Editing a minibinder against a Solanaceae NB-ARC protein

The target is an NB-ARC domain-containing protein from Solanaceae.

Target sequence: MLSDKLEDDIVQGIDDDLEIIVKRLTGSPSNLDIVTVSGMGGIGKTTLARKAYDHLTIRYHFDILAWVTISQEFRGRNVLLEALCCISKQTVSVYDGMDESELADLVQKNLKGRRYLVVVDDIWSRDVWDSMRGIFPNYNNGSRILLTTRETEVAIYVSTCRIIR

Starting binder sequence: MSKKEVLKKINELLKELIDKNKELRFAVEEAEEKGASPELVKKSMEIVKEIKKTIKKLIEAVQELEKLQ

All structures and binding outcomes here are computed predictions, and none has been measured in an experiment.

What does Lys22→Pro do in the binder's first helix? It is predicted to be strongly beneficial, and this mutant becomes the reference, the design on which further edits are made. Lys22 hydrogen-bonds to the backbone of target Arg59 and Phe62 and rests against target Asp63, whereas proline only grazes Asp63. Elsewhere, binder Glu23 gains a salt bridge to target Lys89, and binder Lys52 and Ile55 settle against target Tyr60. Proline tends to bend or break helices, so it may reshape the binder in a way that allows these contacts.

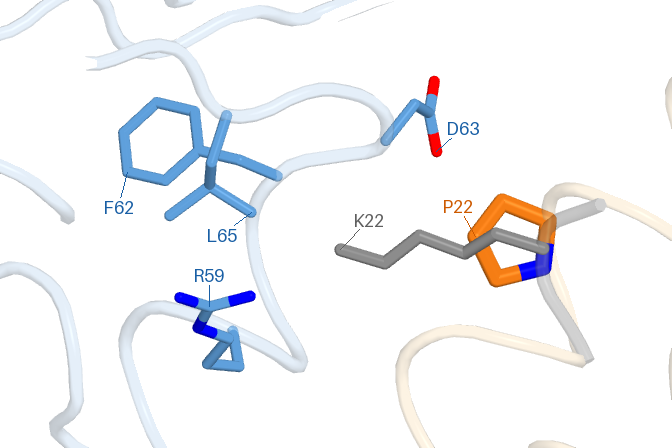
Lys22→Pro near target Arg59, Phe62, Asp63 and Leu65, with the old side chain gray, the new one orange and target residues blue. Dashes in these pictures mark polar contacts in a single prediction; the text follows the consensus of the predictions, so the two can differ.

How does Ile18→Gly/Arg25→His, in the same helix, compare? The pair is predicted to be very harmful. In the reference, Ile18 nestles against target Leu56, Arg59 and Tyr60, and Arg25 forms a salt bridge with target Asp63. The mutant cannot be placed reliably on the target. Glycine has no side chain to bury and histidine is mostly uncharged, so either edit could be responsible.

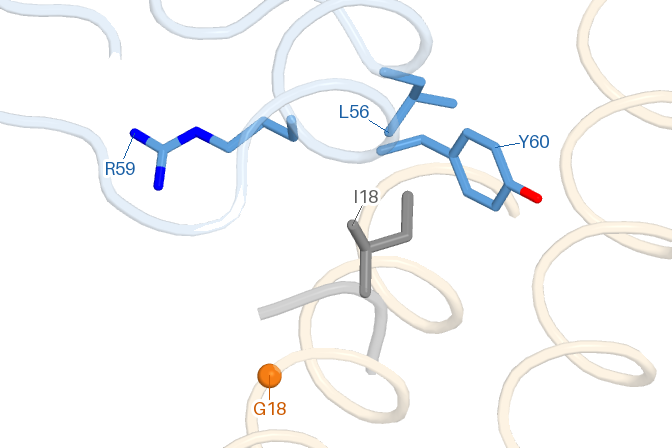
Ile18→Gly overlaid on the reference pose, with target Leu56, Arg59 and Tyr60.

What about Lys52→Ile/Ile59→Leu in the binder's second helix? This is predicted to be strongly deleterious. Both original residues lie against target Tyr60, and binder Ile59 also meets target Leu56. The replacements are hydrophobic but differently shaped, which may spoil the fit, though the mutant's position is too uncertain to check.

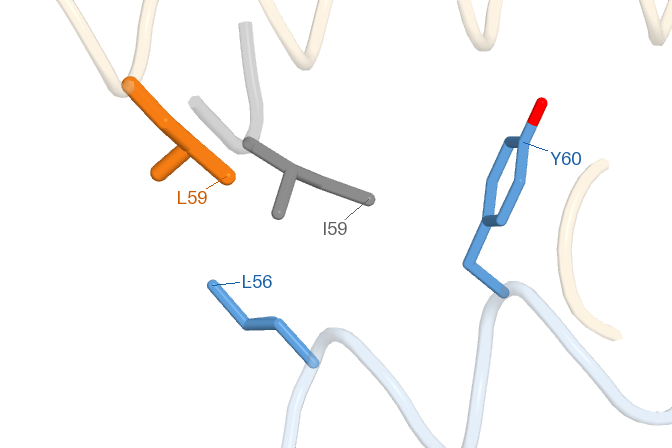
Binder Ile59→Leu superimposed on the reference pose, beside target Leu56 and Tyr60.

What happens with Lys15→Arg/Lys52→Arg, one edit in each helix? The combination is predicted to be helpful, and both edits join Pro22 in the reference. Lys15 touches only target Arg59, while Arg15 also reaches Asp54 and Leu56. Arg52 stays against target Tyr60 and adds a hydrogen bond to its backbone, despite sitting near the like charge of target Arg115. Arginine's longer reach and extra hydrogen-bond donors may be useful at either site.

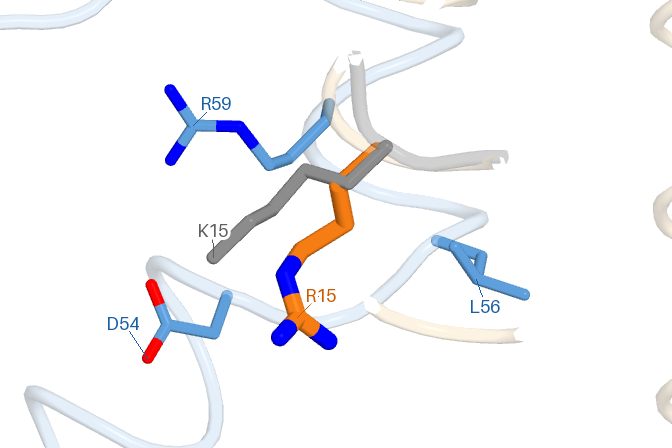
Lys15→Arg with target Asp54, Leu56 and Arg59.

How does the first helix take Asp19→Gln/Arg25→Asn? These edits are predicted to be highly deleterious, and no dependable complex emerges. In the reference, Asp19 pairs with target Arg59 and Arg25 with target Asp63. Neutral amides can hydrogen-bond but cannot form salt bridges, so lost charge pairing is a plausible cause.

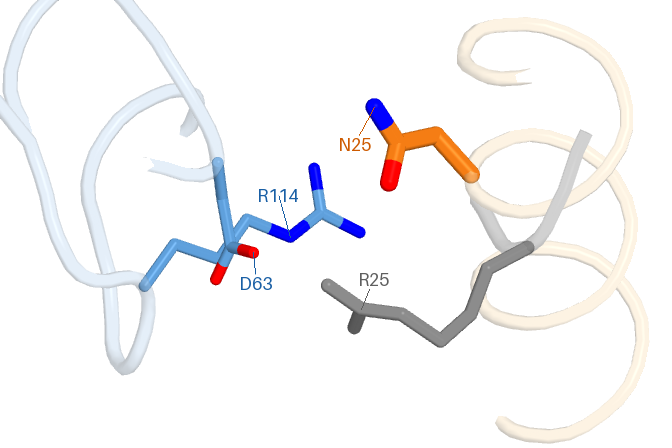
Arg25→Asn laid over the reference pose, near target Asp63 and Arg114.

And Ile18→Ala/Arg25→Met? This mutant is predicted to be very harmful, with no trustworthy placement. Alanine suits a helix but is probably too small to cover target Leu56, Arg59 and Tyr60 as Ile18 does. Methionine offers much of Arg25's length without the charge that attracts target Asp63.

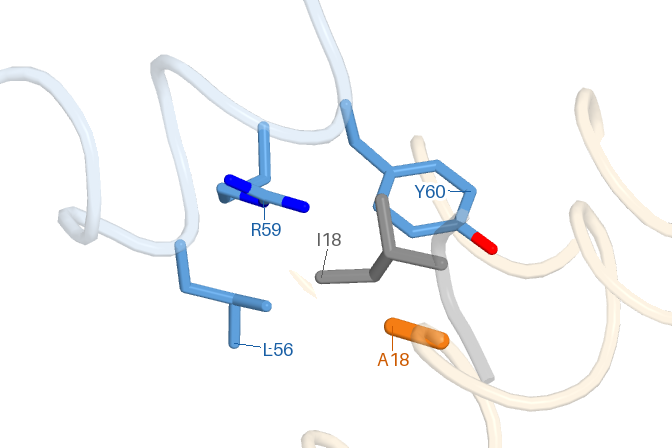
Ile18→Ala beside target Leu56, Arg59 and Tyr60.

What comes of putting a ring in each helix with Arg25→Tyr/Arg52→Tyr? The change is predicted to be strongly deleterious and leaves the binding mode unresolved. Tyrosine cannot replace Arg25's salt bridge to target Asp63, and its rigid ring may not follow Arg52's path to the backbone of target Tyr60.

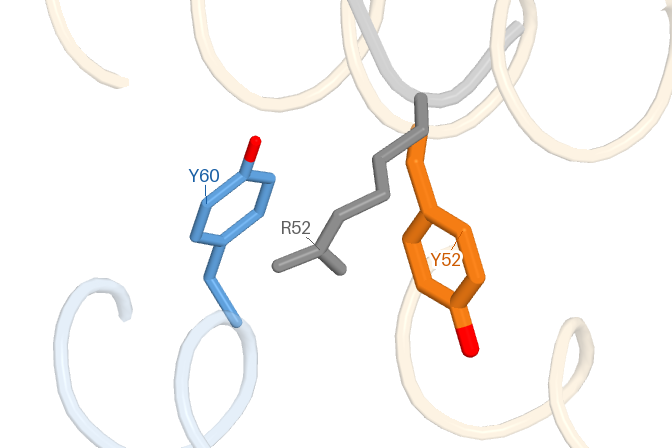
Arg52→Tyr overlaid on the reference pose, next to target Tyr60.

What does Asp19→Glu do on its own? This first-helix edit is predicted to be very harmful. Asp19 forms a salt bridge with target Arg59, and although glutamate carries the same charge, the mutant finds no convincing position. The side chains differ by one methylene group, which suggests that geometry matters here as well as charge.

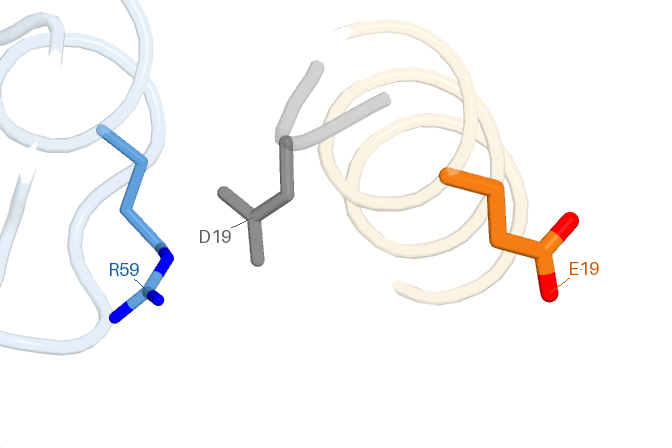
Asp19→Glu superimposed on the reference pose, with target Arg59.

How does Glu23→Met/Arg52→Pro fare? It is predicted to be highly deleterious, and the modelled complex is unreliable. Methionine removes the first-helix charge that pairs with target Lys89. Proline cannot donate Arg52's hydrogen bond to target Tyr60 and may also distort the second helix.

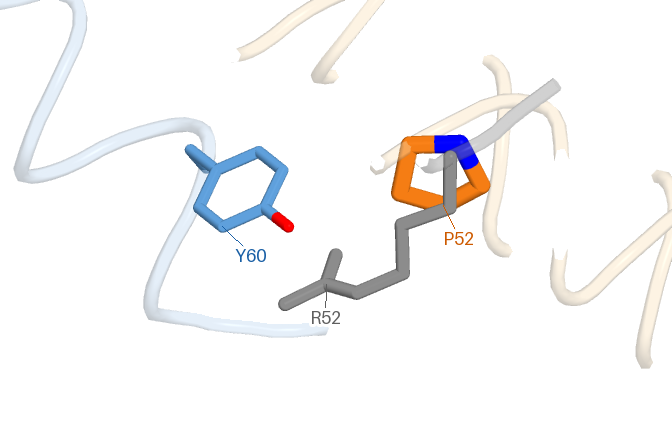
Arg52→Pro placed on the reference pose, beside target Tyr60.

What is the effect of Arg15→His/Arg52→Asn? Together they are predicted to be very harmful. His15 hydrogen-bonds to the backbone of target Asp54, which Arg15 leans against, and still touches target Leu56 and Arg59. Asn52 stays on target Tyr60, bonding to its side chain instead of its backbone. These contacts hardly explain so large a drop. The cost may lie elsewhere, as binder Ile18 loses target Leu56 and binder Phe26 loses target Ile64.

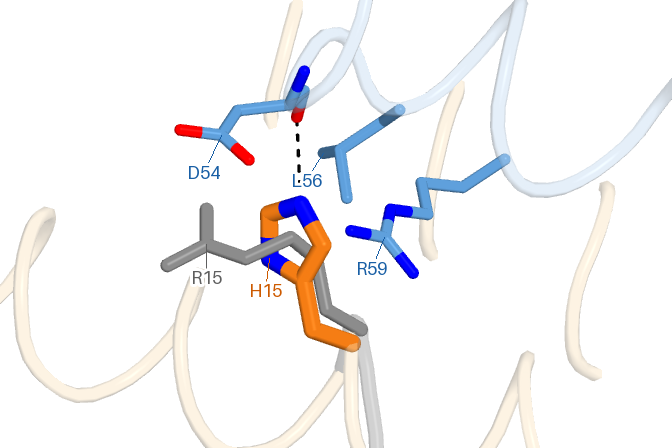
Arg15→His with target Asp54, Leu56 and Arg59, the reference binder overlaid on the mutant's pose.

What about Leu14→Met in the first helix with Arg52→Trp in the second? The pair is predicted to be strongly deleterious, with no credible bound arrangement. Leu14 makes a hydrophobic contact with target Leu56 that flexible methionine might fill less neatly. Bulky tryptophan may not fit where Arg52 meets target Tyr60. The two effects cannot be separated here.

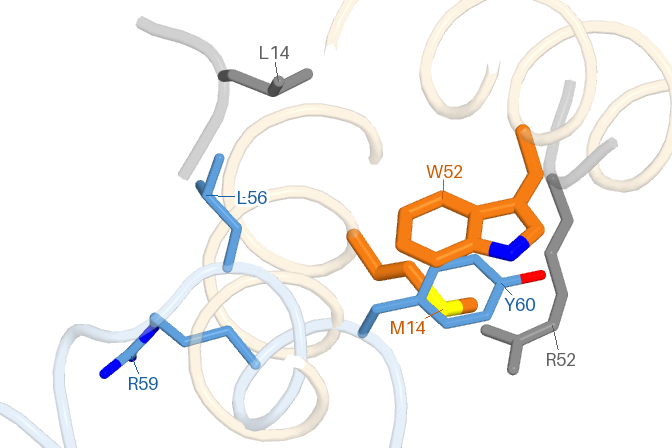
Leu14→Met/Arg52→Trp laid over the reference pose, with target Leu56, Arg59 and Tyr60.

And Leu14→Phe alone? It is predicted to be very harmful, and the binder's placement becomes uncertain. Phenylalanine is hydrophobic too, so the contact with target Leu56 seems to depend on shape, with leucine fitting better than a large, flat ring.

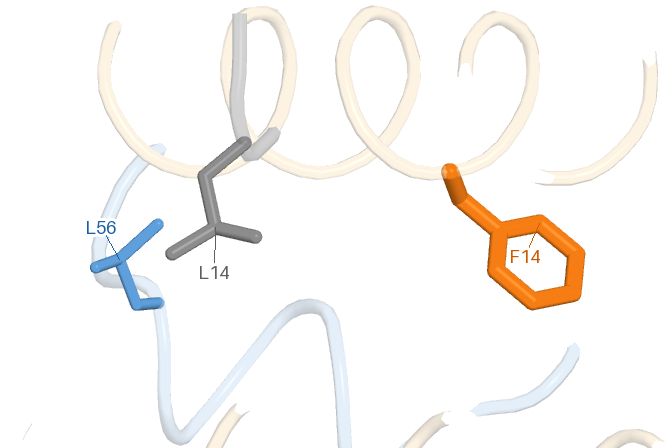
Leu14→Phe overlaid on the reference pose, next to target Leu56.

What follows from Asn11→Gln/Leu40→Ile? This mutant is predicted to be beneficial and becomes the reference. In the first helix, Gln11 only brushes target Leu56, just as Asn11 does. In the second, neither residue at position 40 makes a lasting target contact. Meanwhile, binder Arg15 gains a hydrogen bond to the backbone of target Asp54 and gives up its contact with Leu56. The edited residues' own contacts do not explain the gain, which may be indirect.

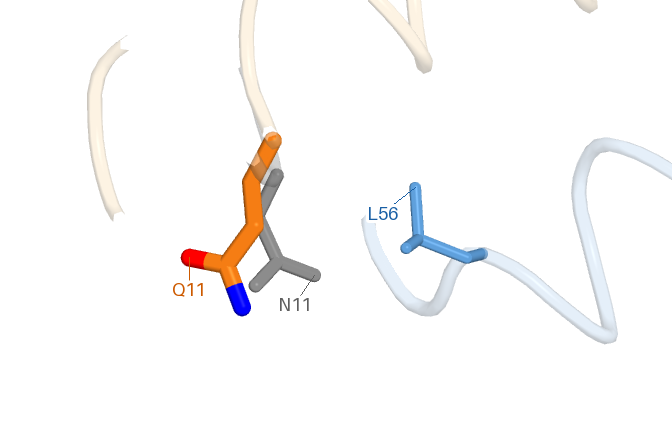
Asn11→Gln near target Leu56.

How does the new reference respond to Asp19→Glu/Pro22→Lys? These first-helix edits are predicted to be highly deleterious. The binder shifts, and Glu19 only grazes target Arg59, Asp19's salt-bridge partner. Lys22 touches target Asp63, as proline does, and recovers its hydrogen bonds to the backbone of target Arg59 and Phe62. However, binder Arg15 loses target Arg59, binder Phe26 loses target Asp63 and Ile64, and binder Arg25 approaches the like charge of target Arg114. The recovered bonds apparently cannot offset the wider disruption.

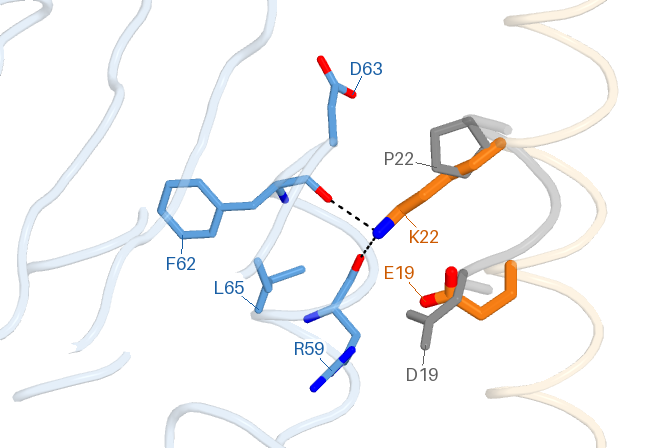
Asp19→Glu/Pro22→Lys with target Arg59, Phe62, Asp63 and Leu65.

What does Arg52→Met do by itself in the second helix? It is predicted to be very harmful. In this reference, Arg52 lies against target Tyr60 and hydrogen-bonds to both its backbone and its side chain. Methionine keeps the packing and removes the positive charge near target Arg115, but makes neither bond. The polar contacts therefore appear to be worth more than any repulsion costs.

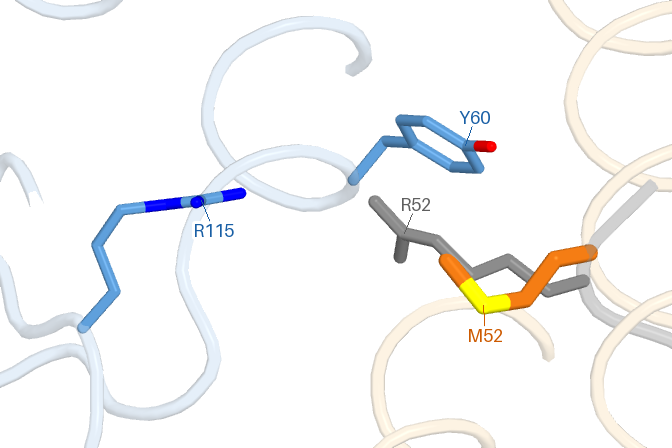
Arg52→Met beside target Tyr60 and Arg115.

What if Pro22→Lys comes with the second-helix edit Lys57→Glu? The combination is predicted to be strongly deleterious and yields no dependable pose. Pro22 rests on target Asp63, while binder Lys57 has no consistent target contact. Lysine's earlier showing at position 22 makes it the likelier cause, although the charge reversal at 57 could contribute.

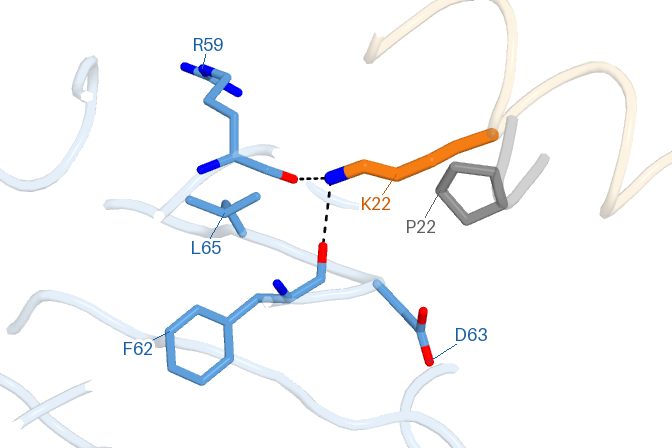
Pro22→Lys near target Arg59, Phe62, Asp63 and Leu65.

How does Leu14→Ile/Asp19→Glu turn out? This first-helix pair is predicted to be harmful, though by a smaller margin than the other Glu19 mutants. Ile14 only skims target Leu56, where leucine sits firmly. Glu19 keeps the salt bridge to target Arg59 and adds one to target Lys89, and binder Arg52 gains a backbone hydrogen bond with target Tyr60. Looser hydrophobic packing may outweigh these additions, or glutamate may remain a poor fit despite them.

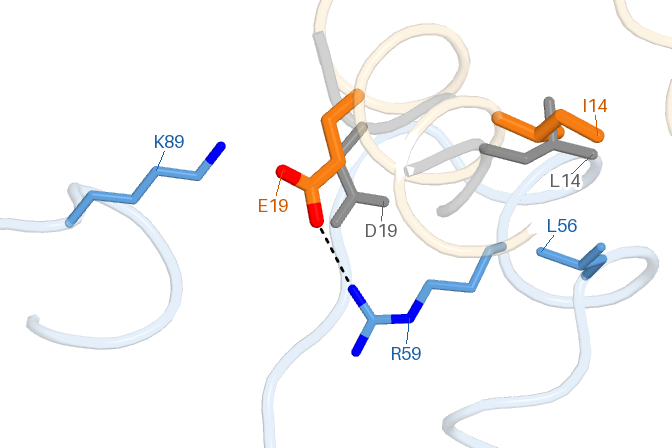
Leu14→Ile/Asp19→Glu with target Leu56, Arg59 and Lys89.

What about Leu14→Arg/Ile18→Thr, a helical turn apart? The edits are predicted to be highly deleterious, leaving the complex poorly defined. Both original residues cover target Leu56, and Ile18 also meets target Arg59 and Tyr60. A charged side chain and a small polar one probably suit this largely nonpolar contact poorly.

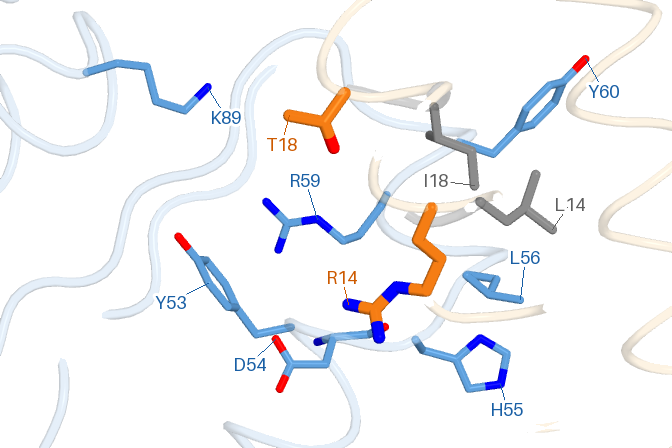
Leu14→Arg/Ile18→Thr overlaid on the reference pose, among target residues including Asp54, Leu56, Arg59 and Tyr60.

What does Glu23→Asp/Ile55→Arg bring? It is predicted to be very harmful, and the mutant cannot be positioned with confidence. In the first helix, aspartate may be too short to keep Glu23's salt bridge to target Lys89. In the second, arginine puts a long, charged side chain where Ile55 lies against target Tyr60.

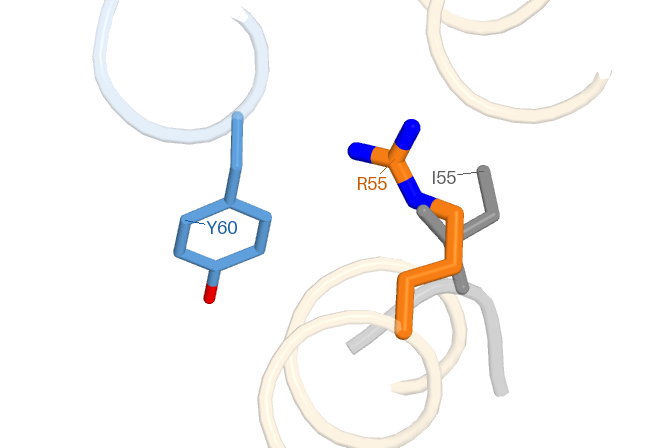
Ile55→Arg next to target Tyr60.

The best design overall carries Asn11→Gln/Lys15→Arg/Lys22→Pro/Leu40→Ile/Lys52→Arg, a set predicted to be strongly beneficial relative to the start, and its interface is modelled with confidence.

Final binder sequence: MSKKEVLKKIQELLRELIDKNPELRFAVEEAEEKGASPEIVKKSMEIVKEIRKTIKKLIEAVQELEKLQ

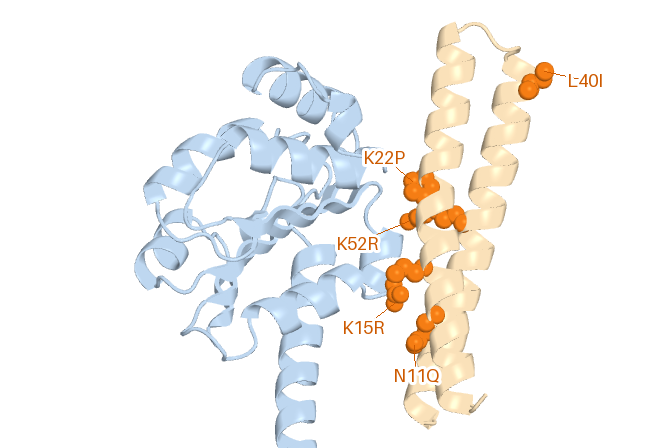
The whole final complex, with the target pale blue, the binder pale orange and side chains that differ from the start as orange spheres.

Against this target, the predictions favor a binder that surrounds target Leu56 and Tyr60 with aliphatic side chains. Binder Leu14 and Val62 meet Leu56, Ile55 meets Tyr60, and Ile18 and Ile59 touch both. Shape seems to count, most clearly at position 14, where leucine is preferred to phenylalanine.

Around that center, they favor complementary charges: binder Asp19 with target Arg59, Glu23 with target Lys89, Arg25 with target Asp63, and Glu29 with target Arg114. Arginines at binder positions 15 and 52 supply hydrogen bonds to target Asp54 and Tyr60, respectively, and proline is preferred to lysine at 22. Binder Phe26 lies across target Asp63, Ile64 and Arg114, binder Lys56 touches target Tyr60, and binder Gln63 bonds to target Thr57, but these three, like Glu29 and Val62, are never edited.

The predictions argue most directly against lysine at binder position 22, glutamate at 19, phenylalanine at 14 and methionine at 52, each judged through a single edit. They also discourage shrinking Ile18, neutralizing Arg25 or replacing Glu23, Ile55 or Ile59, although that evidence comes only from paired edits.